The starting design was a 119-residue nanobody (VHH) modelled against the bacterial enamine deaminase RidA.

Target: MGKKTLNPEGMPIPRGSYCQVAIAKPGRMVFIAGNTASDPEGNVVGVGDIRAQTRYTLEKLKRGVEAAGGTVQDIVSMTVFTTDARYHPAVNEVRREFLGSDFPTSTMVQIVALARPELLVEINAIAVVPESAVKDD

Starting nanobody: EVQLLESGGGLVQPGGSLRLSCAASGRISDMSALAWFRQAPGKERELVSEISKLGNTRYADSVKGRFTISRDNSKNTLYLQMNSLKPEDTAVYYCNALKELEYETIEYWGQGTLVTVSS

The predicted pose of the binder on its target:
């Protein structure tokens, strides 16, 4: 529907929850800001728990793409910032289950700090949502 | 340490079916993902299919609709049902298990089982 994924010959097969290449059909480009495990009141959900924070963050990205008329399957690219590179396997496991299939491209890096010390992960995303076309036989 | 042992490979005519099995020495229910890979002569290894801990499946485009991955956690066994086999499916098939811990990724590989599709 919104994207096709592939692994070009000569590139490593990803074992994480990402793809090497995502090709989107024309549509509305949707840019979703970096999200963290902060709730609407500013409290950090899942303090000390990378899996809980990743799940909460992904749920916020899902709300973002749905507000633009898409689904999580329309997300073509994610950038993941963690405070410890050793969290990356856990992020991949949670994201695998959250997305199910047709994974986006991904950059996952460790950074020095996020906006608050309790935050362990931040994720932004780019989606391409198919526009409704004028019906034309 | 988990050991994986594939079985079920063999010679089959185009259009035929085979079922591969992969017996594990440990609990497969704890794995983040279980997968079948294949490597044809002179080609790079490629992912054929994957099943996640919670049962989400995905398939290479070349096998969608023909192959089905499944598992039986009580028997610690992963399966690949291969229908409508084509000469292009000829390869050594490998069982793979992935464990994504908080600070570590561990992969386990089987030794492979040969599938030959020829008339």
């Amino acid at each position: 529907m919104g994207k096709k994924t592939l692994n070009p010959e000569g590139m490593p097969i990803p074992r994480g929850s990402y793809c090497q290449v995502a090709i989107a059909k024309p549509g509305r480009m949707v840019f979703i800001a970096g999200n963290t495990a902060s709730d609407p009141e500013g409290n950090v959900v899942g303090v000390g728990d990378i899996r809980a924070q990743t799940r909460y963050t992904l749920e916020k990205l899902k709300r973002g793409v749905e507000a633009a008329g898409g689904t999580v399957q329309d997300i073509v690219s994610m950038t993941v910032f963690t405070t410890d590179a050793r969290y990356h396997p856990a992020v991949n496991e949670v994201r695998r289950e959250f997305l199910g299939s047709d994974f986006p491209t991904s950059t996952m890096v460790q950074i020095v700090a996020l906006a608050r010390p309790e935050l362990l992960v931040e994720i932004n995303a780019i989606a391409v949502v198919p526009e409704s076309a004028v019906k034309d036989d | 340490e988990v050991q994986l042992l594939e079985s079920g490979g063999g010679l089959v005519q185009p259009g035929g079916s085979l079922r591969l099995s992969c017996a594990a020495s440990g609990r497969i229910s704890d794995m983040s993902a279980l997968a079948w890979f294949r490597q044809a002569p002179g080609k790079e290894r490629e992912l054929v299919s994957e099943i996640s801990k919670l049962g989400n499946t995905r398939y290479a485009d070349s096998v969608k609709g023909r192959f089905t991955i499944s598992r039986d956690n009580s028997k610690n066994t992963l399966y690949l049902q291969m229908n409508s086999l084509k000469p292009e499916d000829t390869a050594v098939y490998y069982c793979n298990a992935l464990k994504e811990l908080e600070y570590e990724t561990i992969e386990y590989w089987g030794q492979g089982t040969l599938v030959t599709v020829s008339s």

Every structure and binding outcome here came from computation, and none from measurement. Residues are numbered sequentially along each chain, not by an antibody scheme.

The nanobody's CDR1 and CDR2 loops lay against a target helix bearing E93, R96 and E97. CDR3 met the same helix and reached toward target R51, R86 and Y87. Alongside, a target loop presented R15 to binder F37, E50, N96, L98 and E107. Each variant was compared with the parent sequence, meaning the best design up to that point.

## Variant 1: S32D

Binder S32, in CDR1, rested against target E93 and hydrogen-bonded to it. The sequence containing S32D was predicted to bind the target far more loosely and was discarded. No reliable binding geometry emerged. Aspartate is larger than serine and may have fitted poorly, with repulsion from E93 a possible further cost.

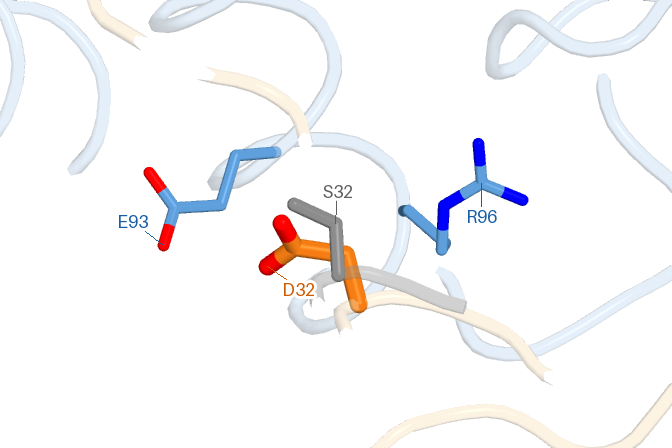
S32D beside target E93 and R96, with the old side chain gray, the new one orange and target residues blue. Only one of the repeated predictions is pictured each time, with dashes for its possible hydrogen bonds; a bond that most other predictions lack is treated as absent in the text.

## Variant 2: S52R

In CDR2, binder S52 lay against target R96 and hydrogen-bonded to E97. The modelled complex with the S52R variant was much weaker than the parent's, so serine stayed. The nanobody could not be placed with confidence. Arginine probably crowded the site and brought positive charge too near R96.

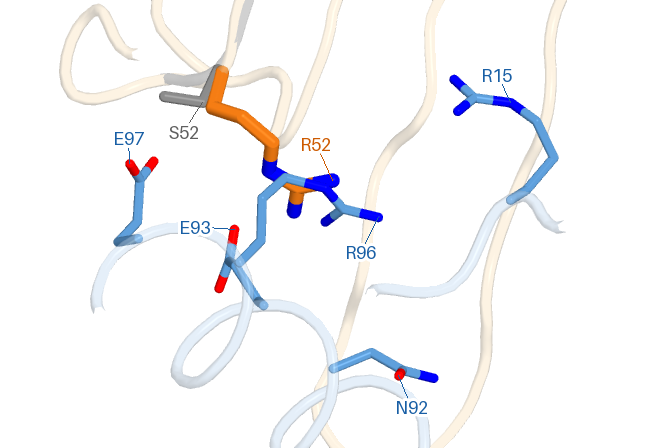
S52R overlaid on the parent's pose, with target R15, N92, E93, R96 and E97.

## Variant 3: M31L and L54R

Binder M31, in CDR1, had no consistent target contact, while L54, in CDR2, leaned on target E97 and hydrogen-bonded to it through the backbone. With M31L and L54R made together, predicted recognition of the target deteriorated sharply, and neither was kept. The binding geometry was uncertain. Its place at the interface made L54R the likelier cause, but the mutations were not separated.

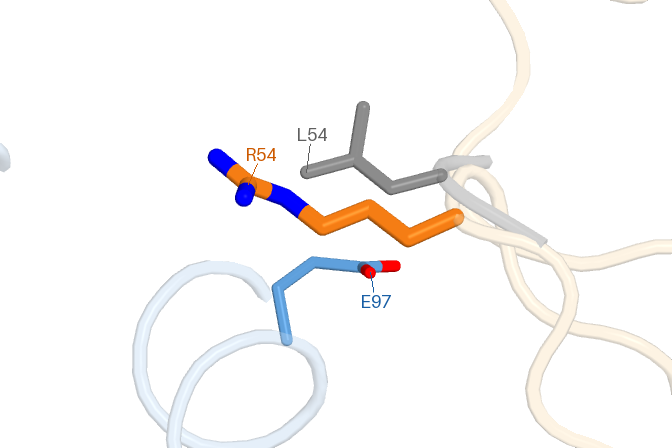
L54R next to target E97.

## Variant 4: S52K

S52K placed lysine at the binder serine that met target R96 and E97. The substitution greatly reduced computed affinity and was dropped. Its model gave no dependable contacts. Lysine and arginine had now fared alike, suggesting that a long, positive side chain did not suit this spot beside R96, even with acidic E97 nearby.

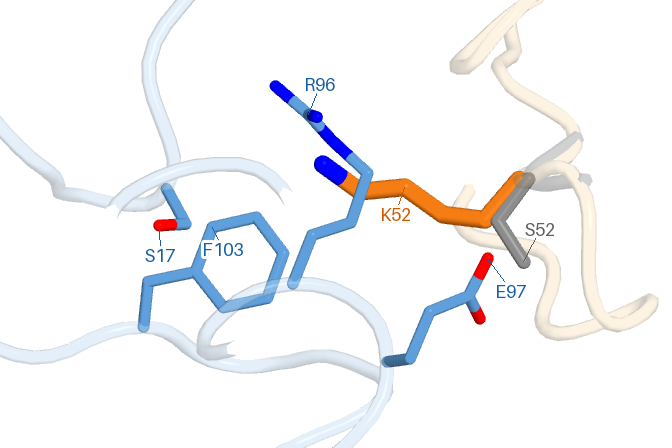
S52K superimposed on the parent's pose, with target S17, R96, E97 and F103.

## Variant 5: E50V

Binder E50, in CDR2, formed salt bridges with target R15 and R96. The sequence containing E50V was predicted to bind much more loosely, and the parent sequence stood. The variant found no clear position on the target. Valine cannot pair with arginine, so it probably left this positive patch short of a counter-charge.

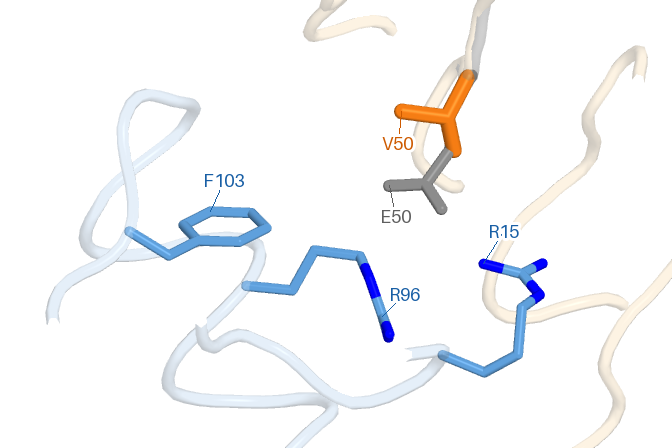
E50V laid over the parent's pose, with target R15, R96 and F103.

## Variant 6: E50Q and E100V

E50Q neutralized the same binder glutamate, and E100V replaced another in CDR3. E100 had lain against target P89, N92 and E93, formed a salt bridge with R96, and made backbone-mediated hydrogen bonds with R51 and E93. The variant's complex was computed to be far less tight than the parent's, and both mutations were set aside. No trustworthy arrangement was found. Removing both acidic partners of R96 was a plausible cause, although each mutation's share was unknown.

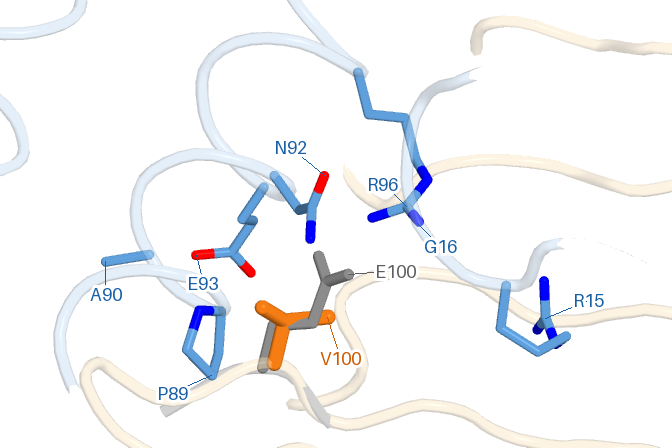
E100V overlaid on the parent's pose, among target R15, G16, P89, A90, N92, E93 and R96.

## Variant 7: L101G

Binder L101, in CDR3, only grazed target R51, P89 and A90. With L101G, predicted recognition improved, and this variant became the parent sequence. Glycine brushed the same residues, while binder E102 lost its contact with target Y87. These contacts did not explain the gain. Glycine may have let the backbone turn more easily next to binder E100.

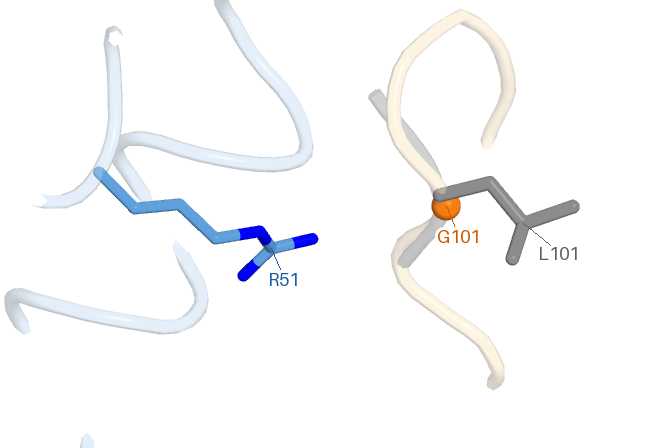
L101G near target R51.

## Variant 8: N56D

Binder N56, in CDR2, hydrogen-bonded to target E97 and sat against G100. The N56D substitution cut expected affinity severely and was not retained. The model left the nanobody's placement in doubt. Aspartate has nearly the shape of asparagine but trades a hydrogen-bond donor for a negative charge, which likely turned attraction to E97 into repulsion.

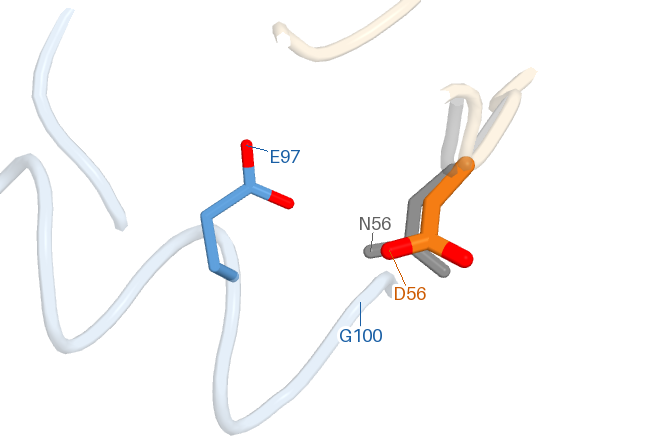
N56D superimposed on the parent's pose, with target E97 and G100.

## Variant 9: K53Y

Binder K53, in CDR2, made a salt bridge with target E93, and its backbone hydrogen-bonded to E97. The sequence containing K53Y bound far more loosely in the prediction, so lysine remained. New contacts could not be read reliably. A bulky, neutral tyrosine could not keep the salt bridge, which probably contributed to the loss.

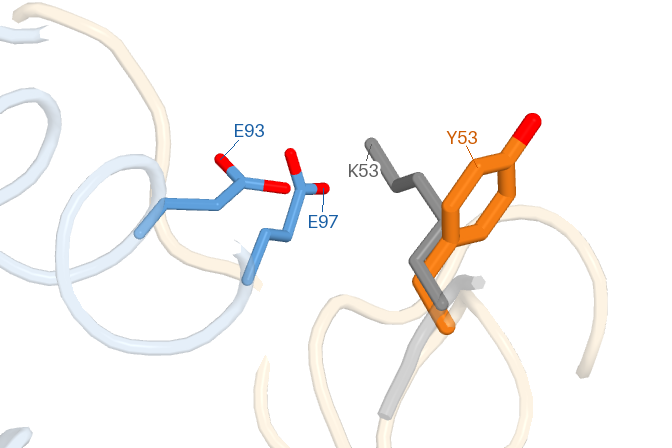
K53Y beside target E93 and E97.

## Variant 10: N96S and K99R

In CDR3, binder N96 hydrogen-bonded to target R15, whereas binder K99 had no lasting contact with the target. The complex with the variant carrying N96S and K99R was predicted to be tighter than the parent's, and both mutations were carried forward.

S96 kept the hydrogen bond, and R99 still made no regular contact. Elsewhere, binder E50 lost its salt bridge to R15, and binder R58 no longer lay close to the like charges of target R15 and R96. The smaller serine may have let R15 settle with less repulsion, but neither mutation could be credited alone.

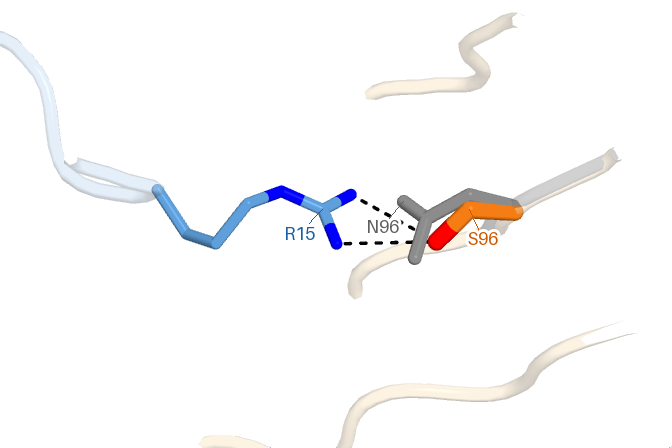
N96S next to target R15.

## Variant 11: L54I and E100H

Binder L54 touched target E97, and binder E100 paired with target R96 while contacting R51, P89, N92 and E93. Once L54I and E100H were made, computed recognition deteriorated greatly, and the parent sequence was kept. The variant had no well-defined binding mode. A mostly neutral histidine would be expected to forfeit the salt bridge, though isoleucine's branching near the backbone could also have disturbed CDR2.

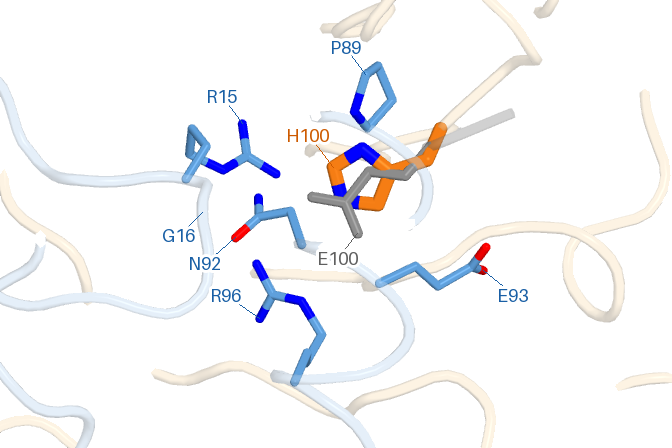
E100H among target R15, G16, P89, N92, E93 and R96.

## Variant 12: S32N

S32N replaced the binder serine that touched and hydrogen-bonded to target E93. The substitution strongly reduced predicted affinity and was discarded.

N32 preserved both interactions with E93, but its surroundings shifted. Binder A33 came off target R96, and binder S52 lost its hydrogen bond to target E97. New contacts from binder L47 to target I13 and from binder E102 to target I50 apparently did not compensate. Since neutral asparagine and charged aspartate both fared badly, size seemed the common problem.

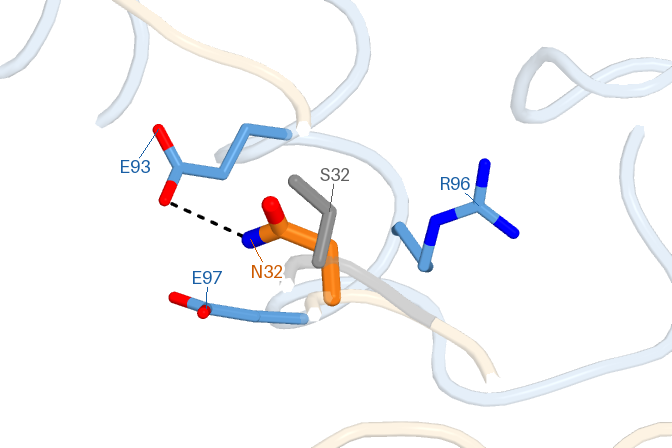
S32N with target E93, R96 and E97.

## Variant 13: L54D

L54D changed only the binder leucine that lay against target E97 and bonded to it through the backbone. The sequence containing it was predicted to bind far more loosely and was not carried forward. No credible docking arrangement resulted. Aspartate probably gave up leucine's packing and set one acid against another. Poorer packing could also apply to arginine and isoleucine here, but those had come with other mutations.

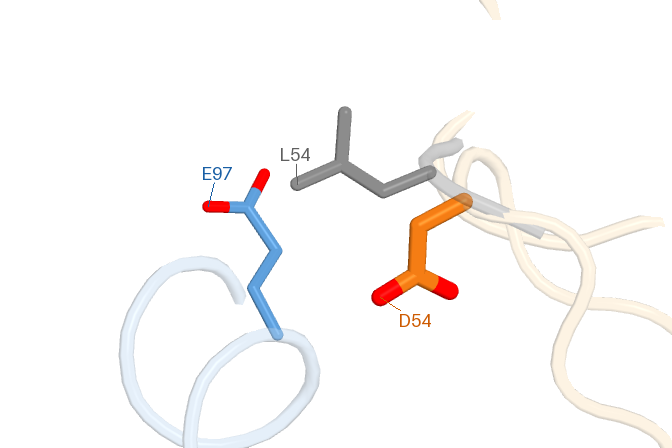
L54D beside target E97.

## Variant 14: A35T

Binder A35, in CDR1, made only glancing contact with target R15. The modelled complex with the A35T variant was tighter than the parent's, making this the new parent sequence. Threonine touched R15 just as lightly, so the contacts offered no explanation. It may have filled a little spare room near the arginine.

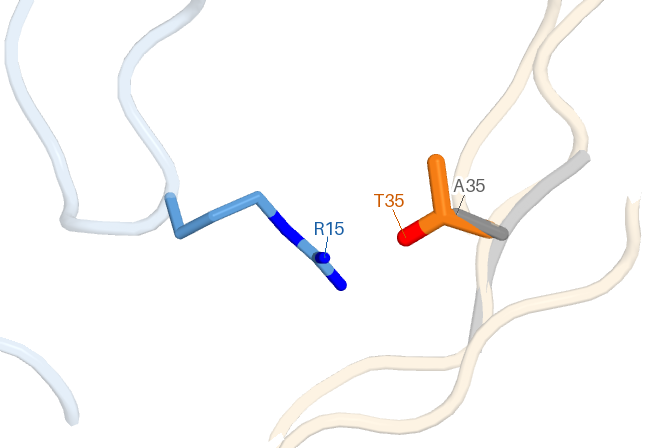
A35T near target R15.

## Variant 15: K53R

Binder K53 still paired with target E93 and made a backbone hydrogen bond to E97. With K53R, predicted recognition continued about unaltered, and the parent sequence kept its lysine. Arginine reproduced both interactions. Taken with K53Y, this suggested that positive charge mattered more here than which basic residue supplied it.

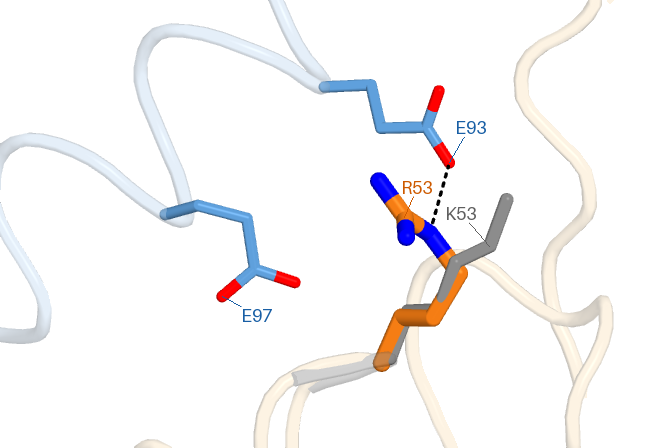
K53R with target E93 and E97.

## The resulting design

The best design carried A35T, N96S, K99R and L101G. It was predicted to bind far better than the starting nanobody, and its interface was modelled with confidence.

Final nanobody: EVQLLESGGGLVQPGGSLRLSCAASGRISDMSALTWFRQAPGKERELVSEISKLGNTRYADSVKGRFTISRDNSKNTLYLQMNSLKPEDTAVYYCSALREGEYETIEYWGQGTLVTVSS

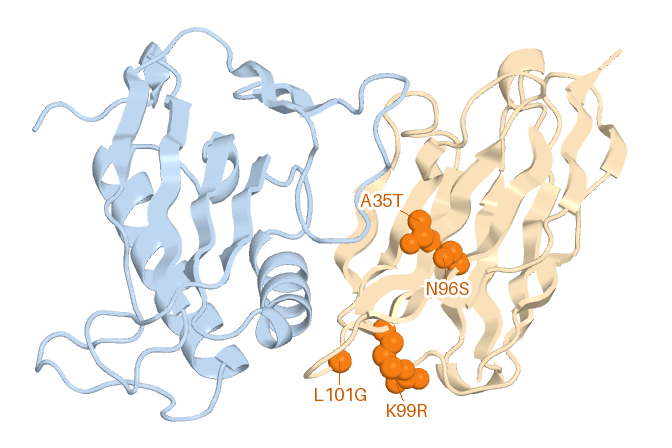
The whole final complex, with the target pale blue, the binder pale orange and side chains that differ from the start as orange spheres.

The predictions favored a binder that matched the alternating charges of target E93, R96 and E97. That meant lysine or arginine at binder position 53 for E93, glutamates at 50 and 100 for R96, and neutral hydrogen-bond donors at 52 and 56 for E97, with leucine at 54 lying against it. The case for E100 rested on its contacts and on paired mutations only. Target R15 was held by binder F37, L98, E107 and a hydrogen bond from S96.

The predicted gains came around this core, from threonine at binder position 35, glycine at 101, and serine at 96 together with arginine at 99. The predictions argued against enlarging the serines at 32 and 52, placing acids at 32, 54 or 56 opposite the target's glutamates, and removing the charge at 50 or 53.